User: What is the target?

Advisor: It is an AbrB/MazE/SpoVT family DNA-binding domain-containing protein from Halobacteria, possibly just one domain of it. All structures and binding effects here are computed predictions, not laboratory measurements.

User: The binder is an antibody Fv, numbered sequentially along each chain.

Target: MTNRIKQSGNGLALQITKPARTAGLVEEDEEGNPKERADIRVFAFDGLLLLLDADRVDDDDVAELAATAARDTSSLHRVMDASIQIAGNGYQVQLPPAEDAGFRVGDQPACTTAPNMLVLATRDTERLASDLETIRHEQLVEANSGG

Starting binder: VH: QVQLVQSGAEVKKPGASVKVSCKASGYTFTRSAISWVRQAPGQGLEWMGVIYSIGYAEYAQKLQGRVTMTTDTSTSTAYMELRSLRSDDTAVYYCARGPKLKMDVWGQGTTVTVSS VL: DIQMTQSPSSLSASVGDRVTITCRASEDVYIYLSWYQQKPGKAPKLLIYAADNLHTGVPSRFSGSGSGTDFTLTISSLQPEDFATYYCQQNVYTVTFGQGTKLEIK

Predicted structure:
């Protein structure tokens, strides 16, 4: 589920069609036409981008995910709000924070999904991405059982 | 229904500090960022910074070192403290909810006057 | 810091006119530009975010366009309540506002 980071204007963009659908960041009608696209909060760490639907992920859950990534990478370079764009028959996101995280044109980040979340990672951060996926699923189990 | 209510007007002398509060109601406080924006008399809008629920803050470069933004989630209140006040800090100070892209709810403003 | 320059700084127009206000960024801001309206003594109101997304409750006579460095706010048919100051704002690095465009009744 990875595409190459490409140049869009002076910045970086990534096609996210399948992962956006899998993570529930986009909603489509019965005919496959776009209906809704999440507003995305992007956190940039060394070698990792965390993308969250900040309207649907509880604030305590956002804090847990971001703090875990900050601890493991000893960084947090930037937080930015981003929008998902329709691009042809799919979806893309323009990600200026990708440069802050060390990504370049032509990189193929590992893309990990969980409900309302995407994580873009390098080889050095793939285990952290997997940990974040696990944490996100545990957050959802807690919400359903407690509430 | 959704509201941001700010603390009252303040008059300060140069060199003092001011701390403005912004109390949120009608929504889940911890889901949104709070920005602070000021406007000097007859001037445009100047962004001061933003505080996120995780405790991460970003400040305008001009104000770096003089400003601190905090939140108290138990009272749904954001705070902005500006130190070492100067006469050109005289302004109306607004808090605003939402992502930086989409500041959709604004407080009523707090007038801070810095004069000798 | 990314400088945002609005044109014109002020303009006069009549009810029913079509008005355009432009905003230029000193660096690429992609689509990450918003428009606000402010009336004297009031807090700003969000009109448009991410270049062309109309905020909920904003009348459809307002529209936005552009990407990169050049953006436009259009009011298709001015109403009496539209006489105000308009600001653009980028959020790619920190936040900066344009200097404002005052729209006055002719």
């Amino acid at each position: 589920m990875t595409n190459r980071i490409k140049q869009s204007g002076n910045g970086l963009a990534l096609q996210i069609t399948k992962p956006a659908r899998t993570a529930g960041l986009v909603e489509e009608d019965e005919e496959g036409n776009p209906k809704e696209r999440a507003d995305i909060r992007v956190f940039a760490f060394d070698g990792l981008l965390l993308l969250l639907d900040a309207d649907r992920v509880d604030d305590d859950d956002v804090a847990e995910l971001a703090a875990t990534a900050a601890r493991d990478t000893s960084s947090l370079h930037r937080v930015m709000d981003a929008s998902i764009q329709i691009a042809g028959n799919g979806y893309q996101v323009q990600l200026p924070p990708a440069e802050d995280a060390g990504f370049r044109v032509g990189d193929q980040p590992a893309c990990t999904t969980a409900p309302n979340m995407l994580v873009l990672a390098t080889r050095d951060t793939e285990r952290l991405a997997s940990d974040l996926e696990t944490i996100r699923h545990e957050q959802l189990v807690e919400a359903n059982s407690g509430g | 229904q959704v509201q941001l209510v700010q603390s009252g007007a303040e008059v300060k002398k140069p060199g003092a500090s001011v701390k403005v509060s912004c109390k949120a109601s009608g929504y889940t406080f911890t889901r949104s960022a709070i920005s602070w924006v000021r406007q000097a008399p007859g001037q445009g809008l100047e962004w001061m910074g933003v505080i996120y629920s995780i405790g991460y803050a970003e400040y305008a470069q001009k104000l770096q070192g003089r400003v601190t933004m905090t939140t108290d989630t138990s009272t749904s209140t954001a705070y902005m403290e500006l130190r070492s006040l100067r006469s050109d800090d005289t302004a109306v100070y607004y808090c605003a909810r939402g992502p930086k892209l989409k500041m959709d709810v604004w407080g009523q403003g707090t007038t801070v006057t810095v004069s000798s | 810091d990314i400088q945002m320059t609005q044109s014109p700084s002020s303009l006069s127009a009549s009810v029913g006119d079509r008005v355009t206000i432009t905003c230029r960024a000193s660096e690429d801001v992609y689509i990450y530009l918003s428009w606000y309206q402010q009336k004297p003594g009031k807090a700003p109101k969000l009109l448009i975010y991410a270049a062309d997304n109309l905020h909920t409750g904003v009348p459809s006579r307002f529209s936005g366009s552009g990407s990169g460095t050049d953006f436009t706010l259009t009011i298709s048919s001015l109403q009496p309540e539209d006489f105000a100051t308009y600001y653009c704002q980028q959020n790619v690095y920190t936040v900066t506002f344009g200097q404002g465009t005052k729209l006055e009744i002719k």

What is the site like?

Advisor: It centres on the target's strand around Arg78 to Ala82. The heavy chain also reaches a helix containing Asp59 and Ala63, while the light chain covers Gln94, Pro96 and the Asn10 loop. Each variant is compared with the incumbent, the best design so far.

User: Is the variant with light-chain tyrosine 30 to glutamate and valine 92 to glutamine predicted to be the better binder?

Advisor: No, predicted worse. In the incumbent, Tyr30 in CDR-L1 rests against the target's Asn10, Gly11, Gln94 and Pro96, and Val92 in CDR-L3 also touches Pro96. Polar replacements may suit that proline poorly, but the variant has no reliable pose to show it.

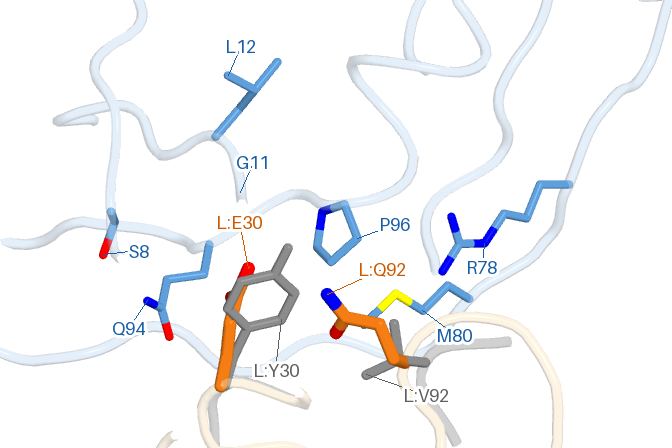
Light-chain tyrosine 30 to glutamate and valine 92 to glutamine, overlaid on the incumbent's pose near target Arg78, Gln94 and Pro96, with old side chains gray, new ones orange and target residues blue. Only one of the repeated predictions is pictured each time, with dashes for its possible hydrogen bonds; a bond that most other predictions lack is treated as absent in the text.

User: With light-chain aspartate 28 to serine and tyrosine 93 to isoleucine, is binding expected to be tighter or looser?

Advisor: Looser, by prediction. Asp28 hydrogen bonds to the backbone of target Asn10, and Tyr93 lies against target Arg78. Serine has less reach and isoleucine offers arginine no flat face, so either could matter. The new contacts are uncertain.

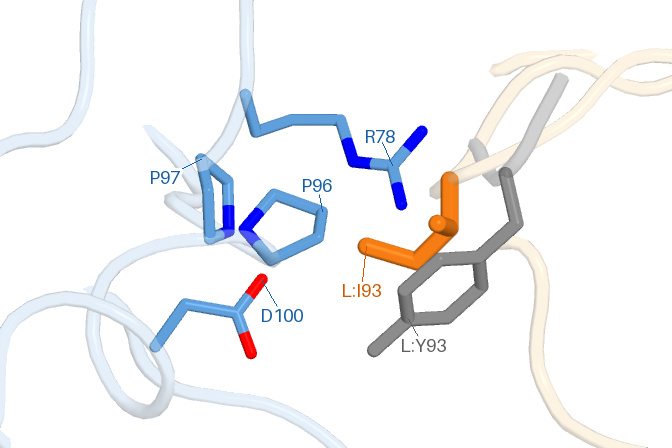
Light-chain tyrosine 93 to isoleucine, near target Arg78, Pro96 and Pro97.

User: Should light-chain tyrosine 30 to asparagine with tyrosine 93 to phenylalanine bind worse than the incumbent?

Advisor: Yes, it is predicted worse, and its placement is unresolved. Phenylalanine keeps a ring that could meet target Arg78, whereas asparagine gives up the one on target Pro96. Position 30 looks the likelier cause, though the pair cannot be separated.

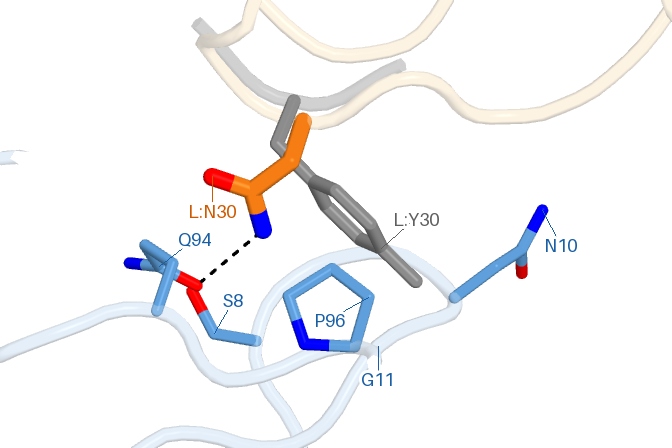
Light-chain tyrosine 30 to asparagine, near target Asn10, Gly11, Gln94 and Pro96.

User: Is light-chain tyrosine 32 to leucine predicted to be an improvement?

Advisor: No, predicted worse. This CDR-L1 tyrosine sits against the target's Met80, Ala82, Gln94 and Pro96 and hydrogen bonds to the Gln94 backbone. Leucine has neither ring nor hydroxyl, which may be why no convincing pose emerges.

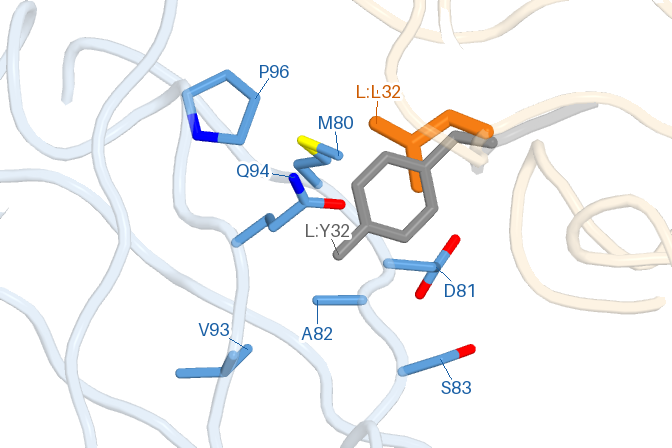
Light-chain tyrosine 32 to leucine, overlaid on the incumbent's pose near target Met80, Ala82, Gln94 and Pro96.

User: Does light-chain tyrosine 32 to phenylalanine with tyrosine 93 to leucine tighten or loosen predicted binding?

Advisor: It loosens it in the model, leaving the docking uncertain. Position 32 keeps its ring but cannot donate a side-chain hydrogen bond to target Gln94, and position 93 loses its ring beside target Arg78. Either could be responsible.

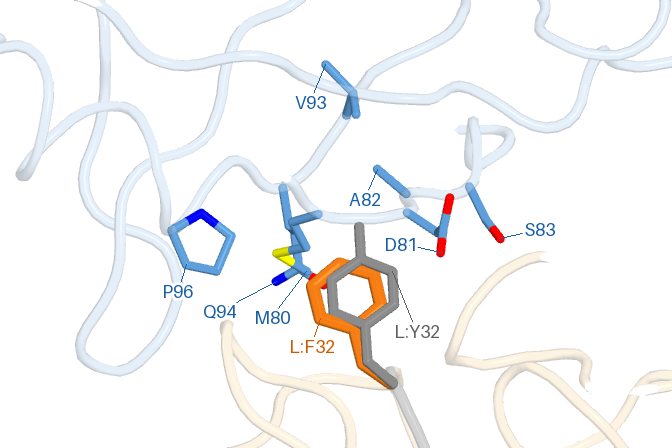
Light-chain tyrosine 32 to phenylalanine, overlaid on the incumbent's pose near target Met80, Ala82, Gln94 and Pro96.

User: Should heavy-chain arginine 31 to aspartate with light-chain valine 92 to leucine bind worse?

Advisor: Yes, worse is the prediction. Arg31 in CDR-H1 forms a salt bridge with target Asp58, and aspartate could be repelled by that acidic stretch. Leucine might also crowd target Pro96 or disturb Val92's backbone hydrogen bond to target Arg78. Without a dependable pose, both remain guesses.

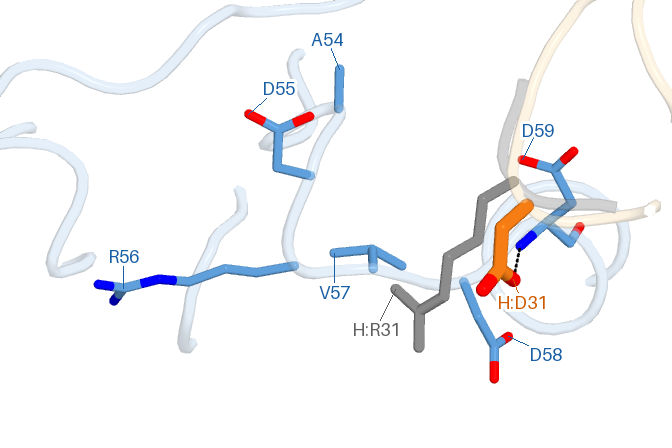
Heavy-chain arginine 31 to aspartate, near target Asp55, Asp58 and Asp59.

User: Is light-chain tyrosine 30 to aspartate with tyrosine 32 to histidine predicted to be better?

Advisor: No, predicted worse, with no clear binding arrangement. Both tyrosines cover the target's Gln94 and Pro96. Smaller, more polar replacements probably cover less, and histidine may be too short for the bond to the Gln94 backbone.

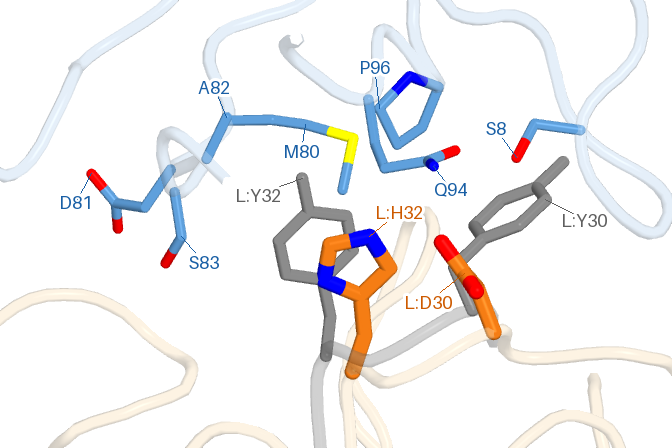
Light-chain tyrosine 30 to aspartate and tyrosine 32 to histidine, near target Met80, Gln94 and Pro96.

User: Is heavy-chain isoleucine 54 to leucine with lysine 102 to leucine expected to bind more tightly or more loosely?

Advisor: More loosely, the model says. Ile54 in CDR-H2 fits a hydrophobic patch of target Phe43, Val62, Ala63 and Ala66, and leucine branches differently. Replacing Lys102 in CDR-H3 also removes the charge for a salt bridge with target Asp39. Neither leucine can be placed with confidence.

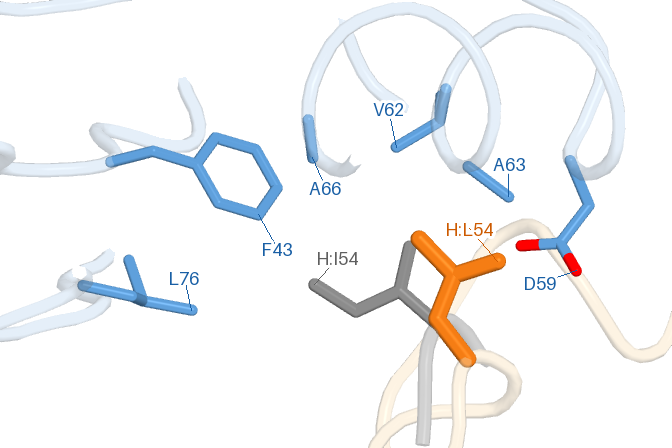
Heavy-chain isoleucine 54 to leucine, overlaid on the incumbent's pose near target Phe43, Val62, Ala63 and Ala66.

User: Should heavy-chain tyrosine 56 to arginine with light-chain tyrosine 30 to leucine fall behind the incumbent?

Advisor: Yes, it is predicted to bind worse and has no settled pose. Tyr56 in CDR-H2 leans on the target's Leu76 and Val79, unpromising neighbours for a charge. Leucine at 30 stays hydrophobic but may not span the surface from target Asn10 to Pro96.

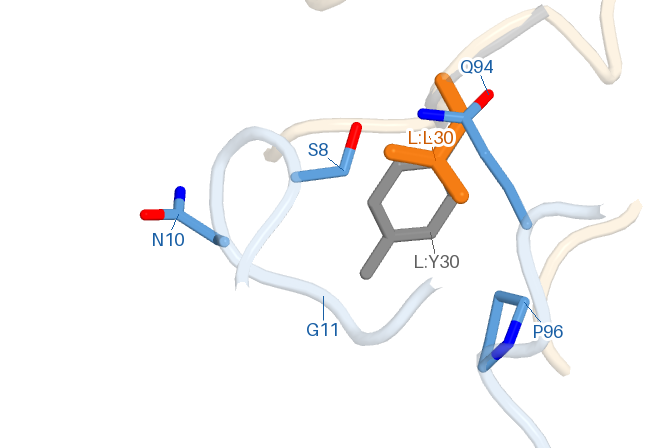
Light-chain tyrosine 30 to leucine, overlaid on the incumbent's pose near target Asn10, Gly11, Gln94 and Pro96.

User: Is light-chain tyrosine 32 to phenylalanine, on its own, predicted to be better?

Advisor: No, predicted worse, and the model cannot dock it convincingly. Only the hydroxyl is removed, which suggests that the hydrogen bond to the target's Gln94 backbone matters. Every replacement tried here removes that hydroxyl.

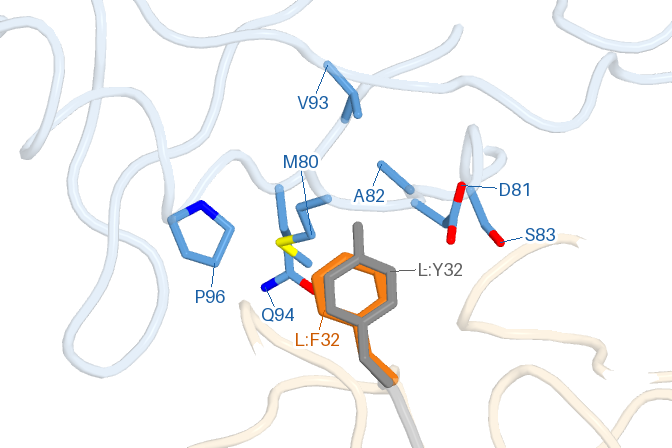
Light-chain tyrosine 32 to phenylalanine, overlaid on the incumbent's pose near target Met80, Ala82 and Gln94.

User: With heavy-chain leucine 101 to isoleucine and light-chain tyrosine 30 to histidine, is predicted binding tighter or looser?

Advisor: Looser in the prediction, with the new contacts undetermined. Leu101 in CDR-H3 only grazes target Asp81 and Ser83, so Tyr30 has more to lose. Every variant replacing Tyr30 fares worse, although each carries a second mutation.

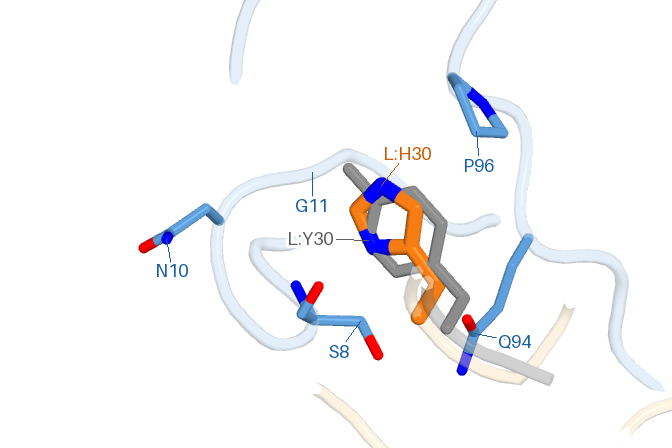
Light-chain tyrosine 30 to histidine, near target Asn10, Gly11, Gln94 and Pro96.

User: Should heavy-chain leucine 101 to methionine bind worse?

Advisor: No, it is predicted to bind better, and it becomes the incumbent. Methionine brushes target Asp81 and Ser83 just as leucine does, so the contacts do not explain the gain. Its unbranched, flexible side chain may simply fit more easily.

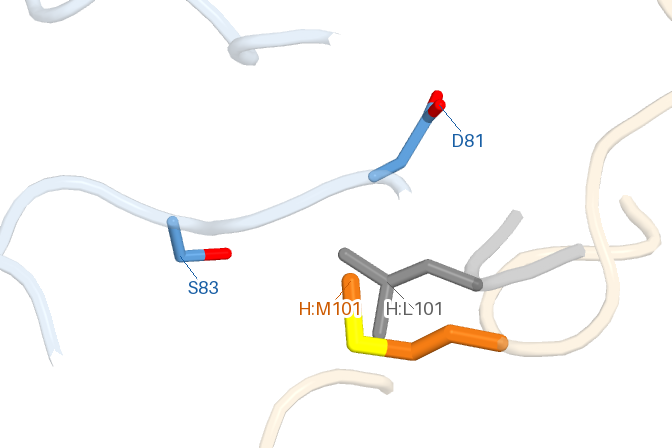
Heavy-chain leucine 101 to methionine, near target Asp81 and Ser83.

User: Is heavy-chain serine 32 to methionine predicted to improve on that?

Advisor: No, predicted worse, so serine stays. Neither residue holds a lasting contact with the target, but neighbouring heavy-chain Arg31 loses its salt bridge with target Asp58. The extra bulk may shift CDR-H1.

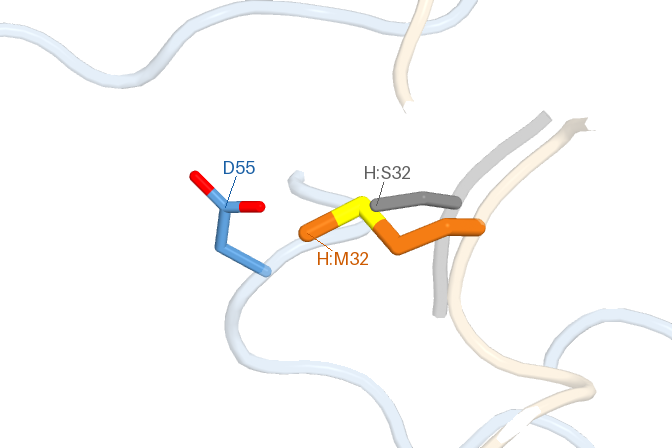
Heavy-chain serine 32 to methionine, near target Asp55.

User: Is heavy-chain proline 99 to leucine with light-chain asparagine 91 to tyrosine expected to bind more tightly or more loosely?

Advisor: More tightly, by prediction, and both mutations join Met101 in the incumbent. Pro99 in CDR-H3 touches target Asp81, while leucine reaches target Arg41 too. Asn91 in CDR-L3 has no consistent contact, whereas tyrosine settles against Asp81.

Heavy-chain Met101 also gains a backbone hydrogen bond to Asp81. Heavy-chain Tyr52 loses its packing on Arg41, and light-chain Asp28 its packing on target Asn10. Closer engagement of Asp81 plausibly outweighs those losses, but neither mutation can be credited alone.

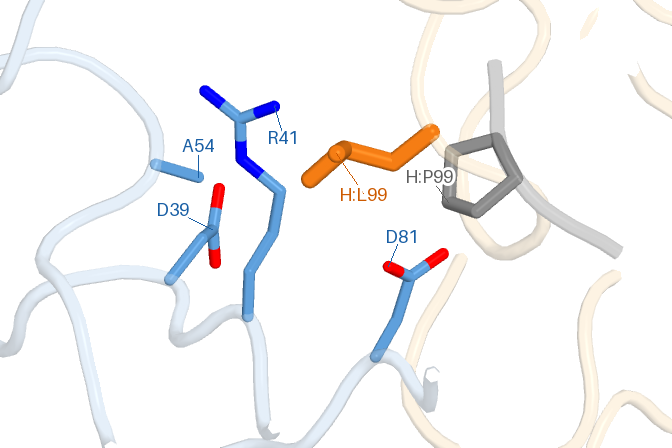
Heavy-chain proline 99 to leucine, near target Asp39, Arg41 and Asp81.

User: Should heavy-chain arginine 31 to serine with leucine 99 to serine bind worse?

Advisor: No, it is predicted to bind far better, and both are kept. Where Leu99 only presses against the target's Arg41 and Asp81, Ser99 hydrogen bonds to both. A small hydroxyl probably suits those charges better than a hydrocarbon does. In the preceding incumbent, Arg31 hydrogen bonds to the backbone of target Asp55 and, through its own backbone, to target Asp59. Ser31 keeps only the latter bond.

Elsewhere, heavy-chain Glu58 gains a hydrogen bond to the target's Val79 backbone, and light-chain Tyr93 meets target Pro96. Against that, heavy-chain Lys100 comes close to the like-charged target Arg78. Light-chain Asp28 and Val92 lose their hydrogen bonds to target Asn10 and Arg78, respectively, and Tyr30 no longer packs against target Gly11. Ser99 is a tempting explanation, but no variant isolates it.

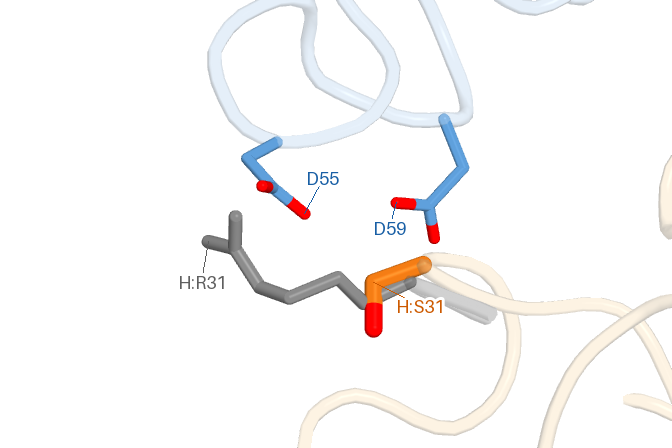
Heavy-chain arginine 31 to serine, near target Asp55 and Asp59.

User: Which design is best overall?

Advisor: That last variant, which is predicted to bind far better than the start and has a confidently modelled interface. It carries heavy-chain arginine 31 to serine, proline 99 to serine and leucine 101 to methionine, plus light-chain asparagine 91 to tyrosine.

Final binder: VH: QVQLVQSGAEVKKPGASVKVSCKASGYTFTSSAISWVRQAPGQGLEWMGVIYSIGYAEYAQKLQGRVTMTTDTSTSTAYMELRSLRSDDTAVYYCARGSKMKMDVWGQGTTVTVSS VL: DIQMTQSPSSLSASVGDRVTITCRASEDVYIYLSWYQQKPGKAPKLLIYAADNLHTGVPSRFSGSGSGTDFTLTISSLQPEDFATYYCQQYVYTVTFGQGTKLEIK

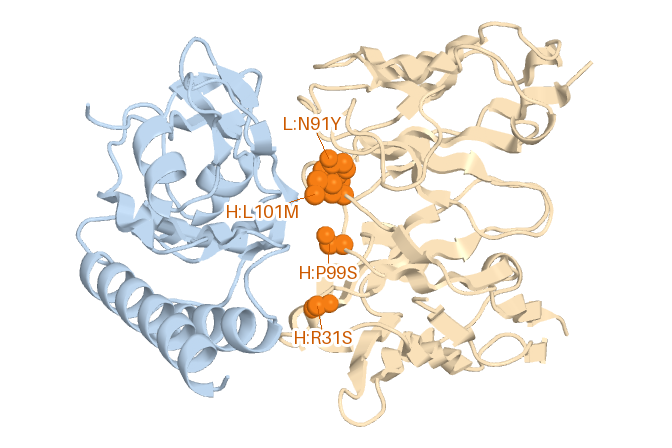
The final complex, with the target pale blue, the binder pale orange and side chains that differ from the start as orange spheres.

User: What does this target want from a binder?

Advisor: The predictions favor surrounding target Asp81. Heavy-chain position 99 suits a small hydrogen-bonding side chain that also reaches target Arg41. The backbones of heavy-chain Lys100 and Met101 bond to Asp81, and light-chain Tyr91 lies against it. Flexible methionine is preferred over leucine at 101.

On the light chain, they favor tyrosine at 32, with its hydroxyl available to the target's Gln94 backbone. Less directly, they support Tyr30, Val92 and Tyr93 around target Pro96. On the heavy chain, the best design retains hydrophobic Ile54 against target Phe43 and the helix, aromatic Tyr52 and Tyr56 on target Val79, and positive Lys102 opposite target Asp39. Serine suffices at heavy-chain 31, where the backbone makes the contact.

The predictions most clearly discourage replacing light-chain Tyr32 or putting bulky methionine at heavy-chain 32. On the weaker evidence of paired mutations, they also discourage shrinking light-chain Tyr30, placing an acid at heavy-chain 31 and removing the charge at heavy-chain 102.